# Nanobody replacements against a bacterial chemoreceptor zinc-binding domain

The surface covered by the binder, a 121-residue nanobody, was a largely helical face of a bacterial chemoreceptor zinc-binding domain-containing protein, with charged side chains interspersed among small hydrophobic ones. All structures and all effects on binding described here were computed, and none was measured.

Target sequence: MWGSAMTLDFALARSKHLDWKRNLRYFLEGRLTLTEAQAISHKDCELGKWLYAEGLKKYRHLSNMSELEQTHVELHAIVRRVMQMKHAGDETGAKQEFSKLGPVSDRIIQLLKDVEQSYEQSRSPQ

Starting nanobody: QVQLQESGGGLVQPGGSLRLSCAASGRTSGIIVMSWFRQAPGKEREFVATALVGTGLKFYADSVQGRFTVSRDNAKNTVYLQMNSLKPEDTAVYYCAIDALDEDDRLVTYWGQGTQVTVSS

The predicted pose of the binder on its target:
């Protein structure tokens, strides 16, 4: 029975995102920690795969899910800009673009926590 | 395809103000990020400001923080850069850049042609 997996979804989603963020830094340094698609495509990173296969279908009624999806797309747009600048040899610009990732990533983590709280409260824990 | 048209550049005295506009036309659905960059003679292109469409988060280069404001008008698909307290160091060609999803959900970056801003006595 998979009922308990629903309470773990958001913890796993946060873990997938944090792993991706760590691997992204190494990937941008030239290591093979991600494919290019996993870095630049909001549908091909592990959080994105979960979101479009399951998360939006299960939880779209929760108001924060739309903002989570939008923020996640914006994150990958910034990554694409970082890579464009690095390919052009603009290391200063790439570093400045990279600095934008922290605030956007923090928003994603907070949104995942907020959705989890809303889901747990809707289950009437009493 | 997206086409970008910048306007609002010109000559201004130190301490003055200018407002740049960048209007996006064509296939404008899927616009995600709207940004301003600049390039001074003999220097590399540098980041100025960014507005994220969905979240509304805004980012500024340290050199313009507190003096420049990025904003947008979604109905017109236009991003603005209000530049106050202009300095000679702000003299540059200013470029608009937009990141958008194409029909295959891939991110594509579009660049404008640039508009000249000159700050001198």
């Amino acid at each position: 029975m998979w009922g308990s997996a629903m309470t773990l979804d958001f913890a796993l989603a946060r873990s997938k995102h944090l792993d991706w963020k760590r691997n992204l830094r190494y990937f941008l340094e030239g290591r093979l920690t991600l494919t290019e698609a996993q870095a630049i495509s909001h549908k091909d990173c592990e959080l994105g795969k979960w979101l479009y296969a399951e998360g939006l279908k299960k939880y779209r009624h929760l108001s924060n899910m739309s903002e989570l999806e939008q923020t996640h797309v914006e994150l990958h747009a910034i990554v694409r800009r970082v890579m464009q600048m690095k390919h052009a040899g603009d290391e200063t610009g790439a570093k400045q673009e990279f600095s934008k990732l922290g605030p956007v990533s923090d928003r994603i983590i907070q949104l995942l926590k907020d959705v989890e709280q809303s889901y747990e409260q809707s289950r009437s824990p009493q | 395809q997206v086409q970008l048209q910048e306007s609002g550049g010109g000559l201004v005295q130190p301490g003055g103000s200018l407002r740049l506009s960048c209007a996006a036309s064509g296939r404008t659905s899927g616009i995600i990020v709207m940004s301003w960059f600049r390039q001074a003679p003999g220097k590399e292109r540098e980041f100025v400001a960014t507005a994220l469409v969905g979240t509304g988060l805004k980012f500024y280069a340290d050199s313009v923080q507190g003096r420049f404001t990025v904003s947008r008008d979604n109905a017109k698909n236009t991003v603005y850069l209000q530049m106050n307290s202009l300095k000679p160091e702000d003299t540059a060609v200013y470029y608009c850049a937009i990141d958008a999803l194409d029909e295959d959900d891939r991110l594509v970056t579009y660049w404008g042609q640039g508009t000249q801003v000159t700050v001198s006595s």

Numbering is sequential along each chain and follows no antibody scheme. Initially, the binder's CDR2 loop lay against target T71, E74, K100, P103 and V104, while CDR3 reached K43, V73, A77, R80 and R81. CDR1 and the framework added further contacts. Every replacement was made in the binder, and each variant was built on and compared with the reference, meaning the best design up to that point.

## 1. S35R+L52Q

S35 in CDR1 had no stable contact, and L52 in CDR2 rested against target E74. Predicted affinity after S35R+L52Q stood far below that of the reference. No reliable pose emerged. An arginine may have been repelled by nearby target R81, or glutamine may have been too polar for position 52, but the two effects were not separated.

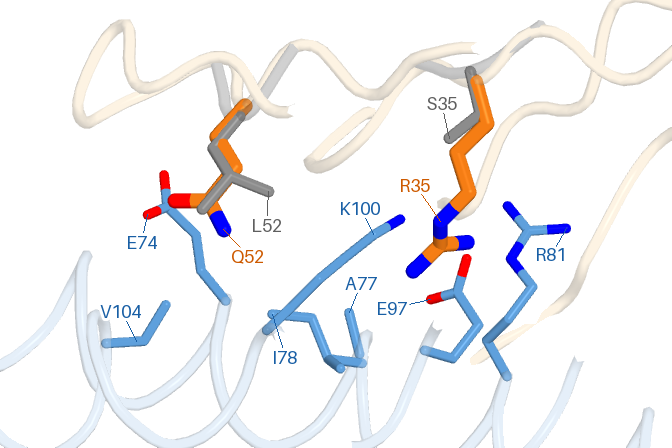
S35R+L52Q laid onto the earlier pose near target E74, I78 and R81, with old side chains gray, new ones orange and target residues blue. Here and below, any dashes link polar atoms that lie close in one sampled model; the text goes by what most predictions agree on, which may be fewer bonds.

## 2. S35D+G54V

S35 lacked a lasting contact, while G54 in CDR2 made a backbone hydrogen bond to target E74. Together, the replacements increased the binder's predicted affinity, and this variant became the reference. D35 formed a salt bridge with target R81. V54 kept the backbone bond and packed against target Q70, T71 and E74, and binder T55 reached target R107. Charge pairing and added packing were both plausible sources of the gain.

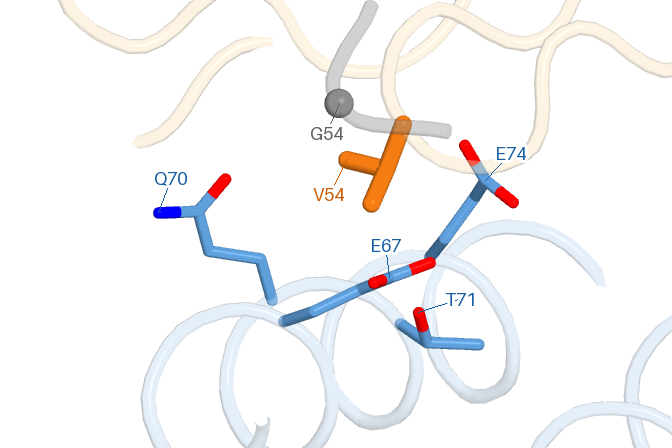
G54V beside target Q70, T71 and E74.

## 3. F59W+L101I+D105H

F59 in CDR2 lay on target K100 and P103. In CDR3, L101 touched target V73 and D105 formed a salt bridge with target K43. With all three replaced, the target was predicted to be engaged far less well than by the reference.

The pose shifted. W59 met target R81, E97 and K100, I101 added E69, and H105 contacted K43, Y52 and E69 without the salt bridge. Binder F37 lost target M85, and binder F47 lost Q96 and K100. The new contacts apparently did not make up for the disturbed framework packing.

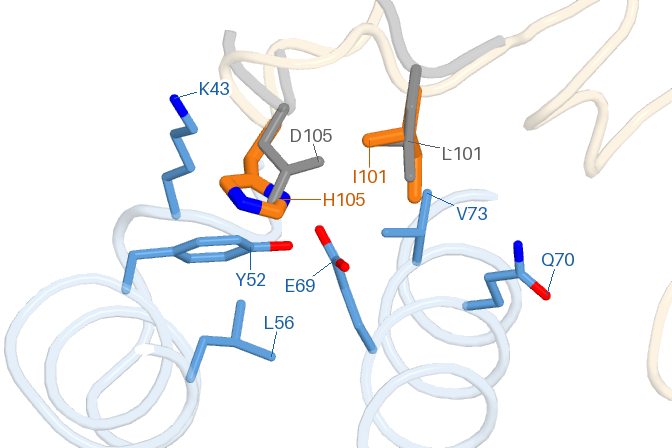
D105H and L101I near target K43, Y52, E69 and V73, with the old binder laid onto the new pose.

## 4. L52Y+V54Y+L107E

L52 touched target E74, V54 covered Q70, T71 and E74, and L107 in CDR3 rested on A77 and R80. The replacements yielded a binder expected to grip far less firmly than the reference. It could not be placed with confidence. Two tyrosines may have crowded CDR2, and glutamate removed a hydrophobic contact, although it might have paired with target R80.

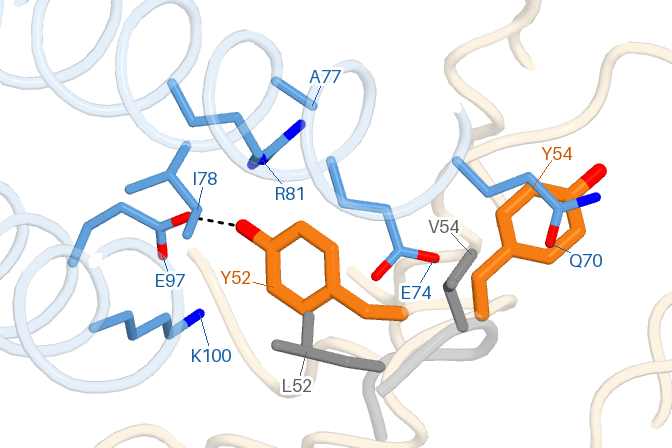
V54Y and L52Y near target Q70, E74, I78 and K100.

## 5. F59A+V108N

F59 packed on target K100 and P103, whereas V108 in CDR3 only grazed R80. In the model, the change seemed to hurt greatly. A59 made no consistent contact, and N108 remained marginal. Binder T50 gained packing on target K100 and binder T109 a hydrogen bond to Q84, but T55 lost target R107 and D35 lay near the like-charged target E97. Loss of the aromatic ring was the likelier cause, though it was not tested alone.

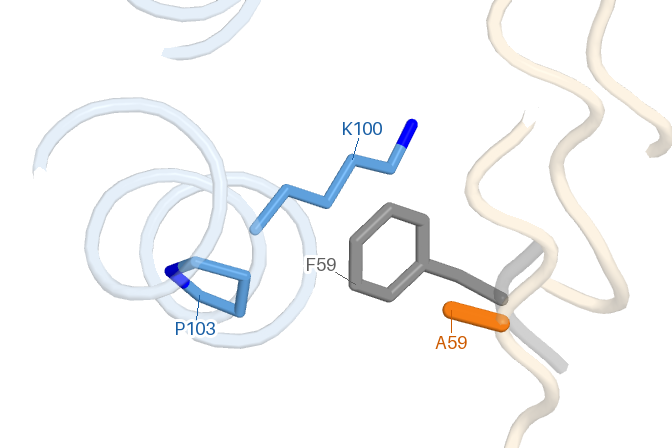
F59A beside target K100 and P103.

## 6. D104Y

D104 in CDR3 had no persistent contact with the target. Computed affinity after D104Y stood about level with that of the reference, which was retained. Tyrosine also stayed clear of the target, probably explaining why the changes in charge and size mattered so little.

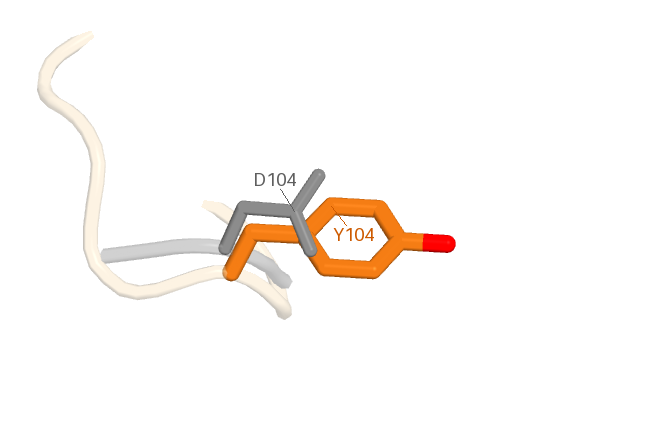
D104Y, with no target residue close enough to be drawn.

## 7. L107F

L107 lay against target A77 and R80. Within the binder, L107F did not appreciably alter predicted affinity and was not adopted. Phenylalanine kept both contacts and extended to target V73 and H76. The site evidently had room for a larger hydrophobic group, but the contacts did not explain why broader coverage brought no gain.

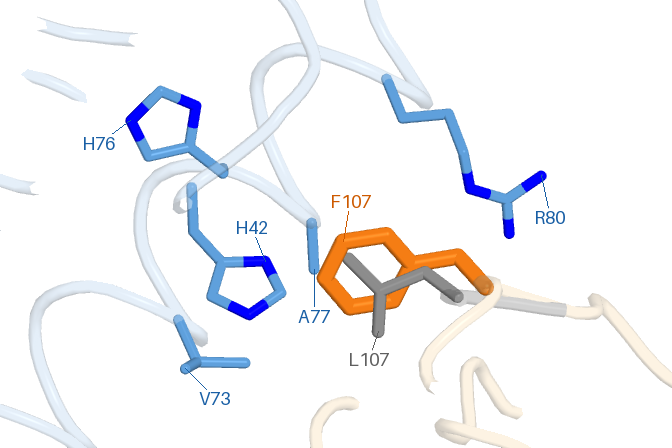
L107F against target V73, H76, A77 and R80.

## 8. I98W

I98 in CDR3 made only glancing contact with target R81. With I98W in place, the modelled target was engaged about as well as by the reference, which stayed unchanged. Tryptophan likewise just brushed R81, so its extra surface presumably contributed little to the interface.

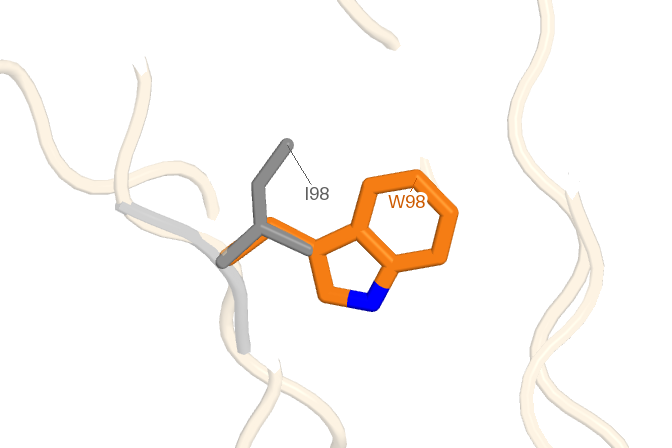
I98W, with no target residue near enough to be shown.

## 9. D99W

D99 in CDR3 formed salt bridges with target R80 and R81. D99W yielded a binder predicted to grip more firmly, and it became the reference.

W99 packed on target R81 and Q84. Binder I32 gained target A77, V33 gained R81, and the D105 backbone bonded to R80, while packing on target M85, V73 and K43 by binder F37, L101 and D105, respectively, was lost. A broad ring lying against arginine can outweigh exposed salt bridges, which compete with water. That probably applied here, especially as binder D35 already offered R81 a counter-charge.

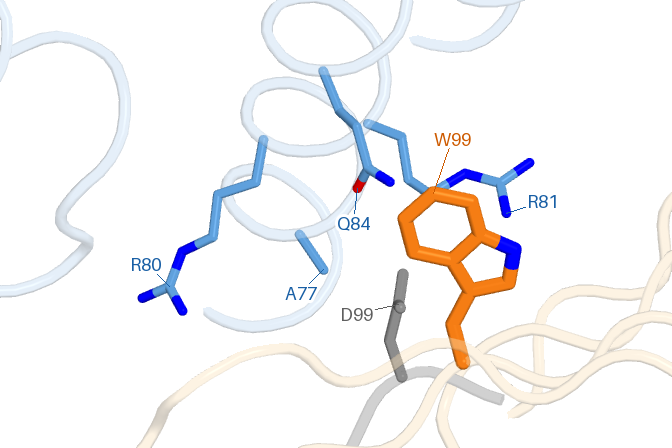
D99W among target A77, R80, R81 and Q84.

## 10. V54L

V54 packed against target Q70, T71 and E74 and bonded to E74 through its backbone. The V54L change seemed to hurt predicted binding. Leucine preserved the backbone bond but traded target T71 for V73. Binder I32 lost target V73 and E74, and binder L52 lost I78. The longer side chain probably unsettled its neighbours where compact valine had fitted.

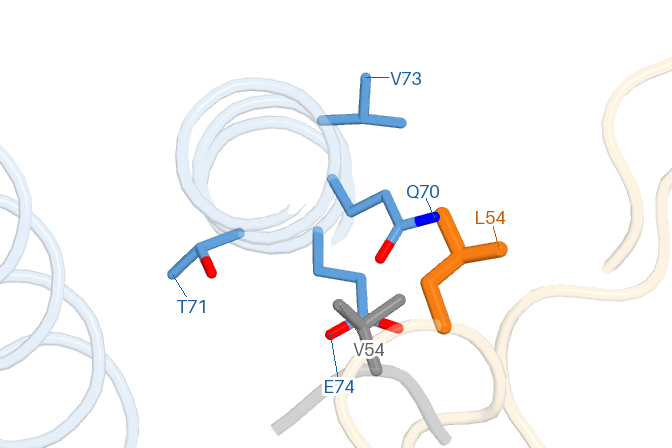
V54L near target Q70, T71, V73 and E74.

## 11. L52H

L52 now rested on target E74 and I78. Predicted affinity after L52H stood far below that of the reference, and no dependable pose was found. This single replacement showed that position 52 was sensitive by itself. Together with the glutamine and tyrosine variants, it suggested a snug site suited to an aliphatic side chain.

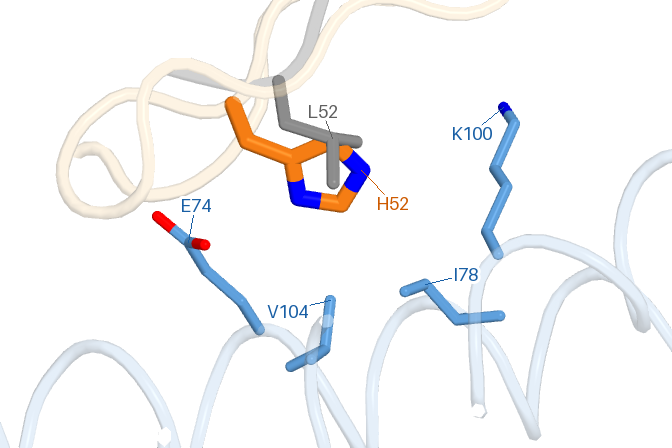
L52H near target E74, I78, K100 and V104.

## 12. D104Y+R106N+T109D

All three positions lay in CDR3. D104 had no regular contact, R106 skimmed target R80, and T109 skimmed target Q84. The combination increased predicted affinity and was carried forward as the reference.

D109 formed a salt bridge with target R81 and a hydrogen bond with Q84. N106 bonded to target K43, which Y104 only grazed. Binder F37 gained target R81 and M85, and W99 gained A77, while binder I32, V33 and L57 each lost some packing. Removing an arginine and adding an aspartate near this basic patch probably helped. D104Y had been neutral in an earlier background, but the individual shares remained unresolved.

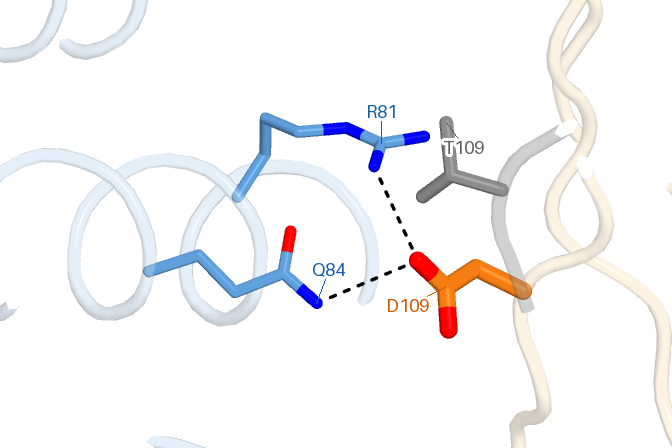
T109D beside target R81 and Q84.

## 13. W99D+A100S

W99 covered target A77, R80, R81 and Q84, and its neighbour A100 had no stable contact. With W99D+A100S in place, predicted engagement was much poorer than for the reference. D99 touched target A77 and bridged to R80 and R81, while S100 stayed free. Binder D109 switched from target R81 to R80, and L107 lost R80. As in variant 9, charge pairing appeared a poor substitute for the ring, although serine may have contributed.

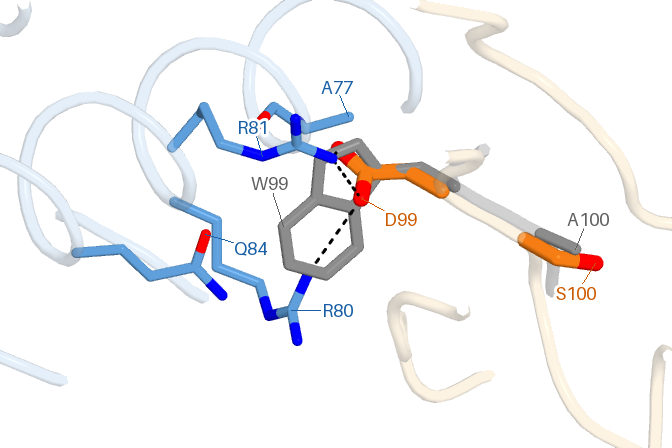
W99D+A100S near target A77, R80, R81 and Q84.

## 14. W99L

W99 spanned target A77, R80, R81 and Q84. W99L yielded a binder computed to grip far less firmly than the reference. Leucine reached only A77 and R81. Binder F37 lost target R81, and D105 lost its bonds to H42 while forming a salt bridge with K43. Binder L57 regained target V104. Hydrophobicity alone thus seemed insufficient at position 99, where tryptophan's large, flat face probably mattered.

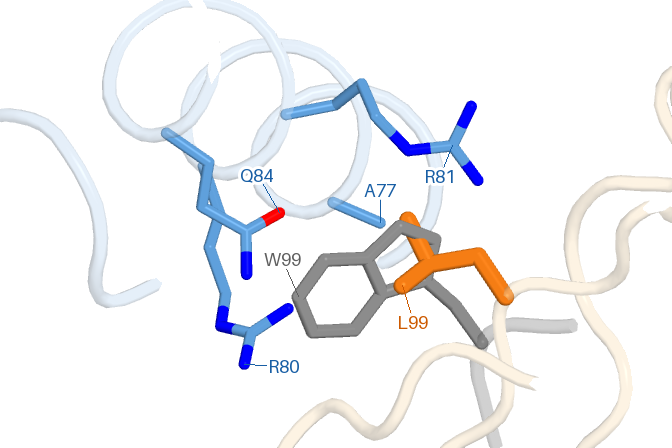
W99L beside target A77, R80, R81 and Q84.

## 15. D35S+N106R

D35 held a salt bridge with target R81, and N106 a hydrogen bond with target K43. Restoring both starting residues seemed to hurt predicted binding severely. S35 offered R81 only a hydrogen bond, and R106 scarcely reached target R80. W99 lost target A77 and R80 but bonded to Q84, amid other packing changes. Both replacements made the binder more positive near a basic surface, a likely reason for the decline.

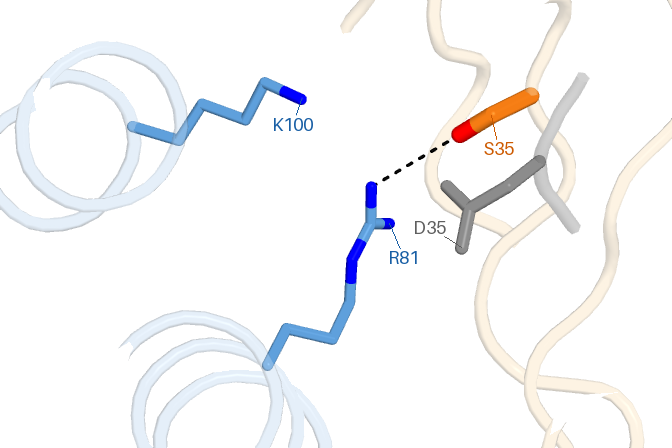
D35S near target R81 and K100.

## 16. F59I+L107Y

F59 lay on target K100 and P103, and L107 now covered V73, H76, A77 and R80. Expected affinity after F59I+L107Y stood far below that of the reference, with no trustworthy pose. The earlier tolerance of phenylalanine at 107 cast some suspicion on F59I, but tyrosine's hydroxyl could also have been poorly accommodated.

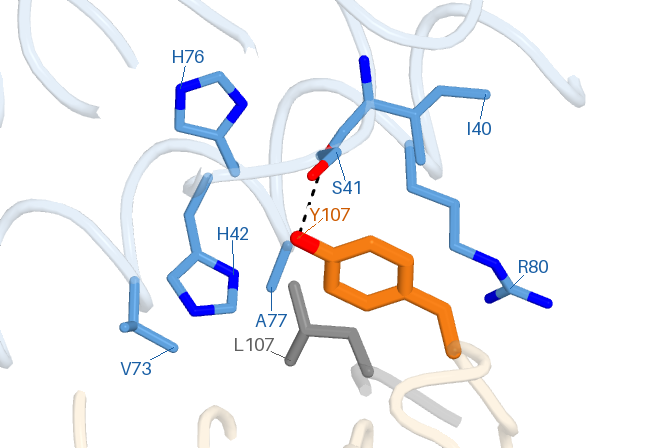
L107Y near target H42, V73, H76, A77 and R80.

## 17. F59Y+W99L+L101G

F59 contacted target K100 and P103, W99 spanned A77, R80, R81 and Q84, and L101 touched V73. The three replacements sharply decreased predicted affinity and left the pose uncertain. W99L alone had already been very costly, so little could be concluded about the added hydroxyl at 59 or the missing side chain at 101.

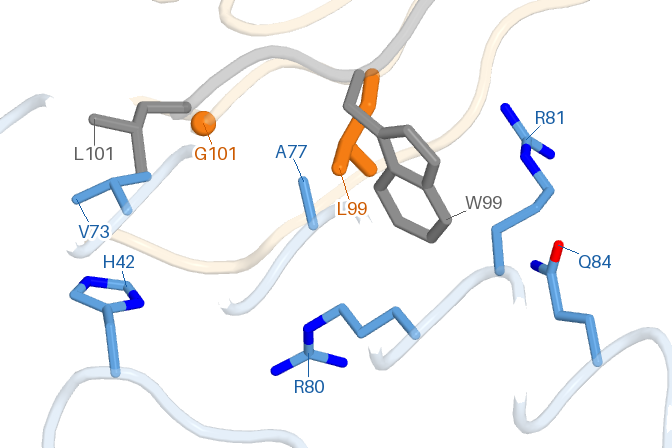
W99L and L101G laid onto the earlier pose near target V73, A77, R80, R81 and Q84.

## The resulting design

Variant 12 was the best overall, carrying S35D+G54V+D99W+D104Y+R106N+T109D. Its interface was modelled with confidence, and its predicted binding was far better than that of the starting nanobody.

Final sequence: QVQLQESGGGLVQPGGSLRLSCAASGRTSGIIVMDWFRQAPGKEREFVATALVVTGLKFYADSVQGRFTVSRDNAKNTVYLQMNSLKPEDTAVYYCAIWALDEYDNLVDYWGQGTQVTVSS

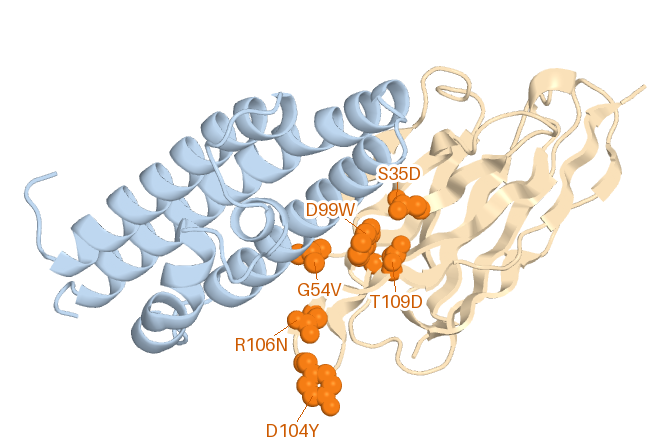
The whole final complex, with the target pale blue, the binder pale orange and side chains that differ from the start as orange spheres.

## What the predictions favored

Around target R80, R81 and Q84, the predictions favored a broad aromatic face supported by acidic neighbours. Binder W99 supplied the face, and aspartate or leucine there fared worse. Binder D35 and D109 paired with R81, and N106 bonded to target K43, although each of these entered with other replacements. Variants that introduced arginine at 35 or 106 did poorly.

Around target E74, the preference was for compact aliphatic side chains, L52 and V54, alongside hydrogen bonds from the CDR2 backbone and T55. Binder F59 on target K100 and P103 appeared worth preserving, since every variant that altered it declined sharply, though none altered it alone. Framework F37 and F47 completed the packing on that side. Binder position 107 accepted leucine or phenylalanine over target A77 and R80, while added bulk at the peripheral positions 98 and 104 brought nothing by itself. The changes to avoid, on these predictions, were polar or aromatic residues at 52, side chains larger than valine at 54, loss of tryptophan at 99, and extra positive charge facing the target's arginines.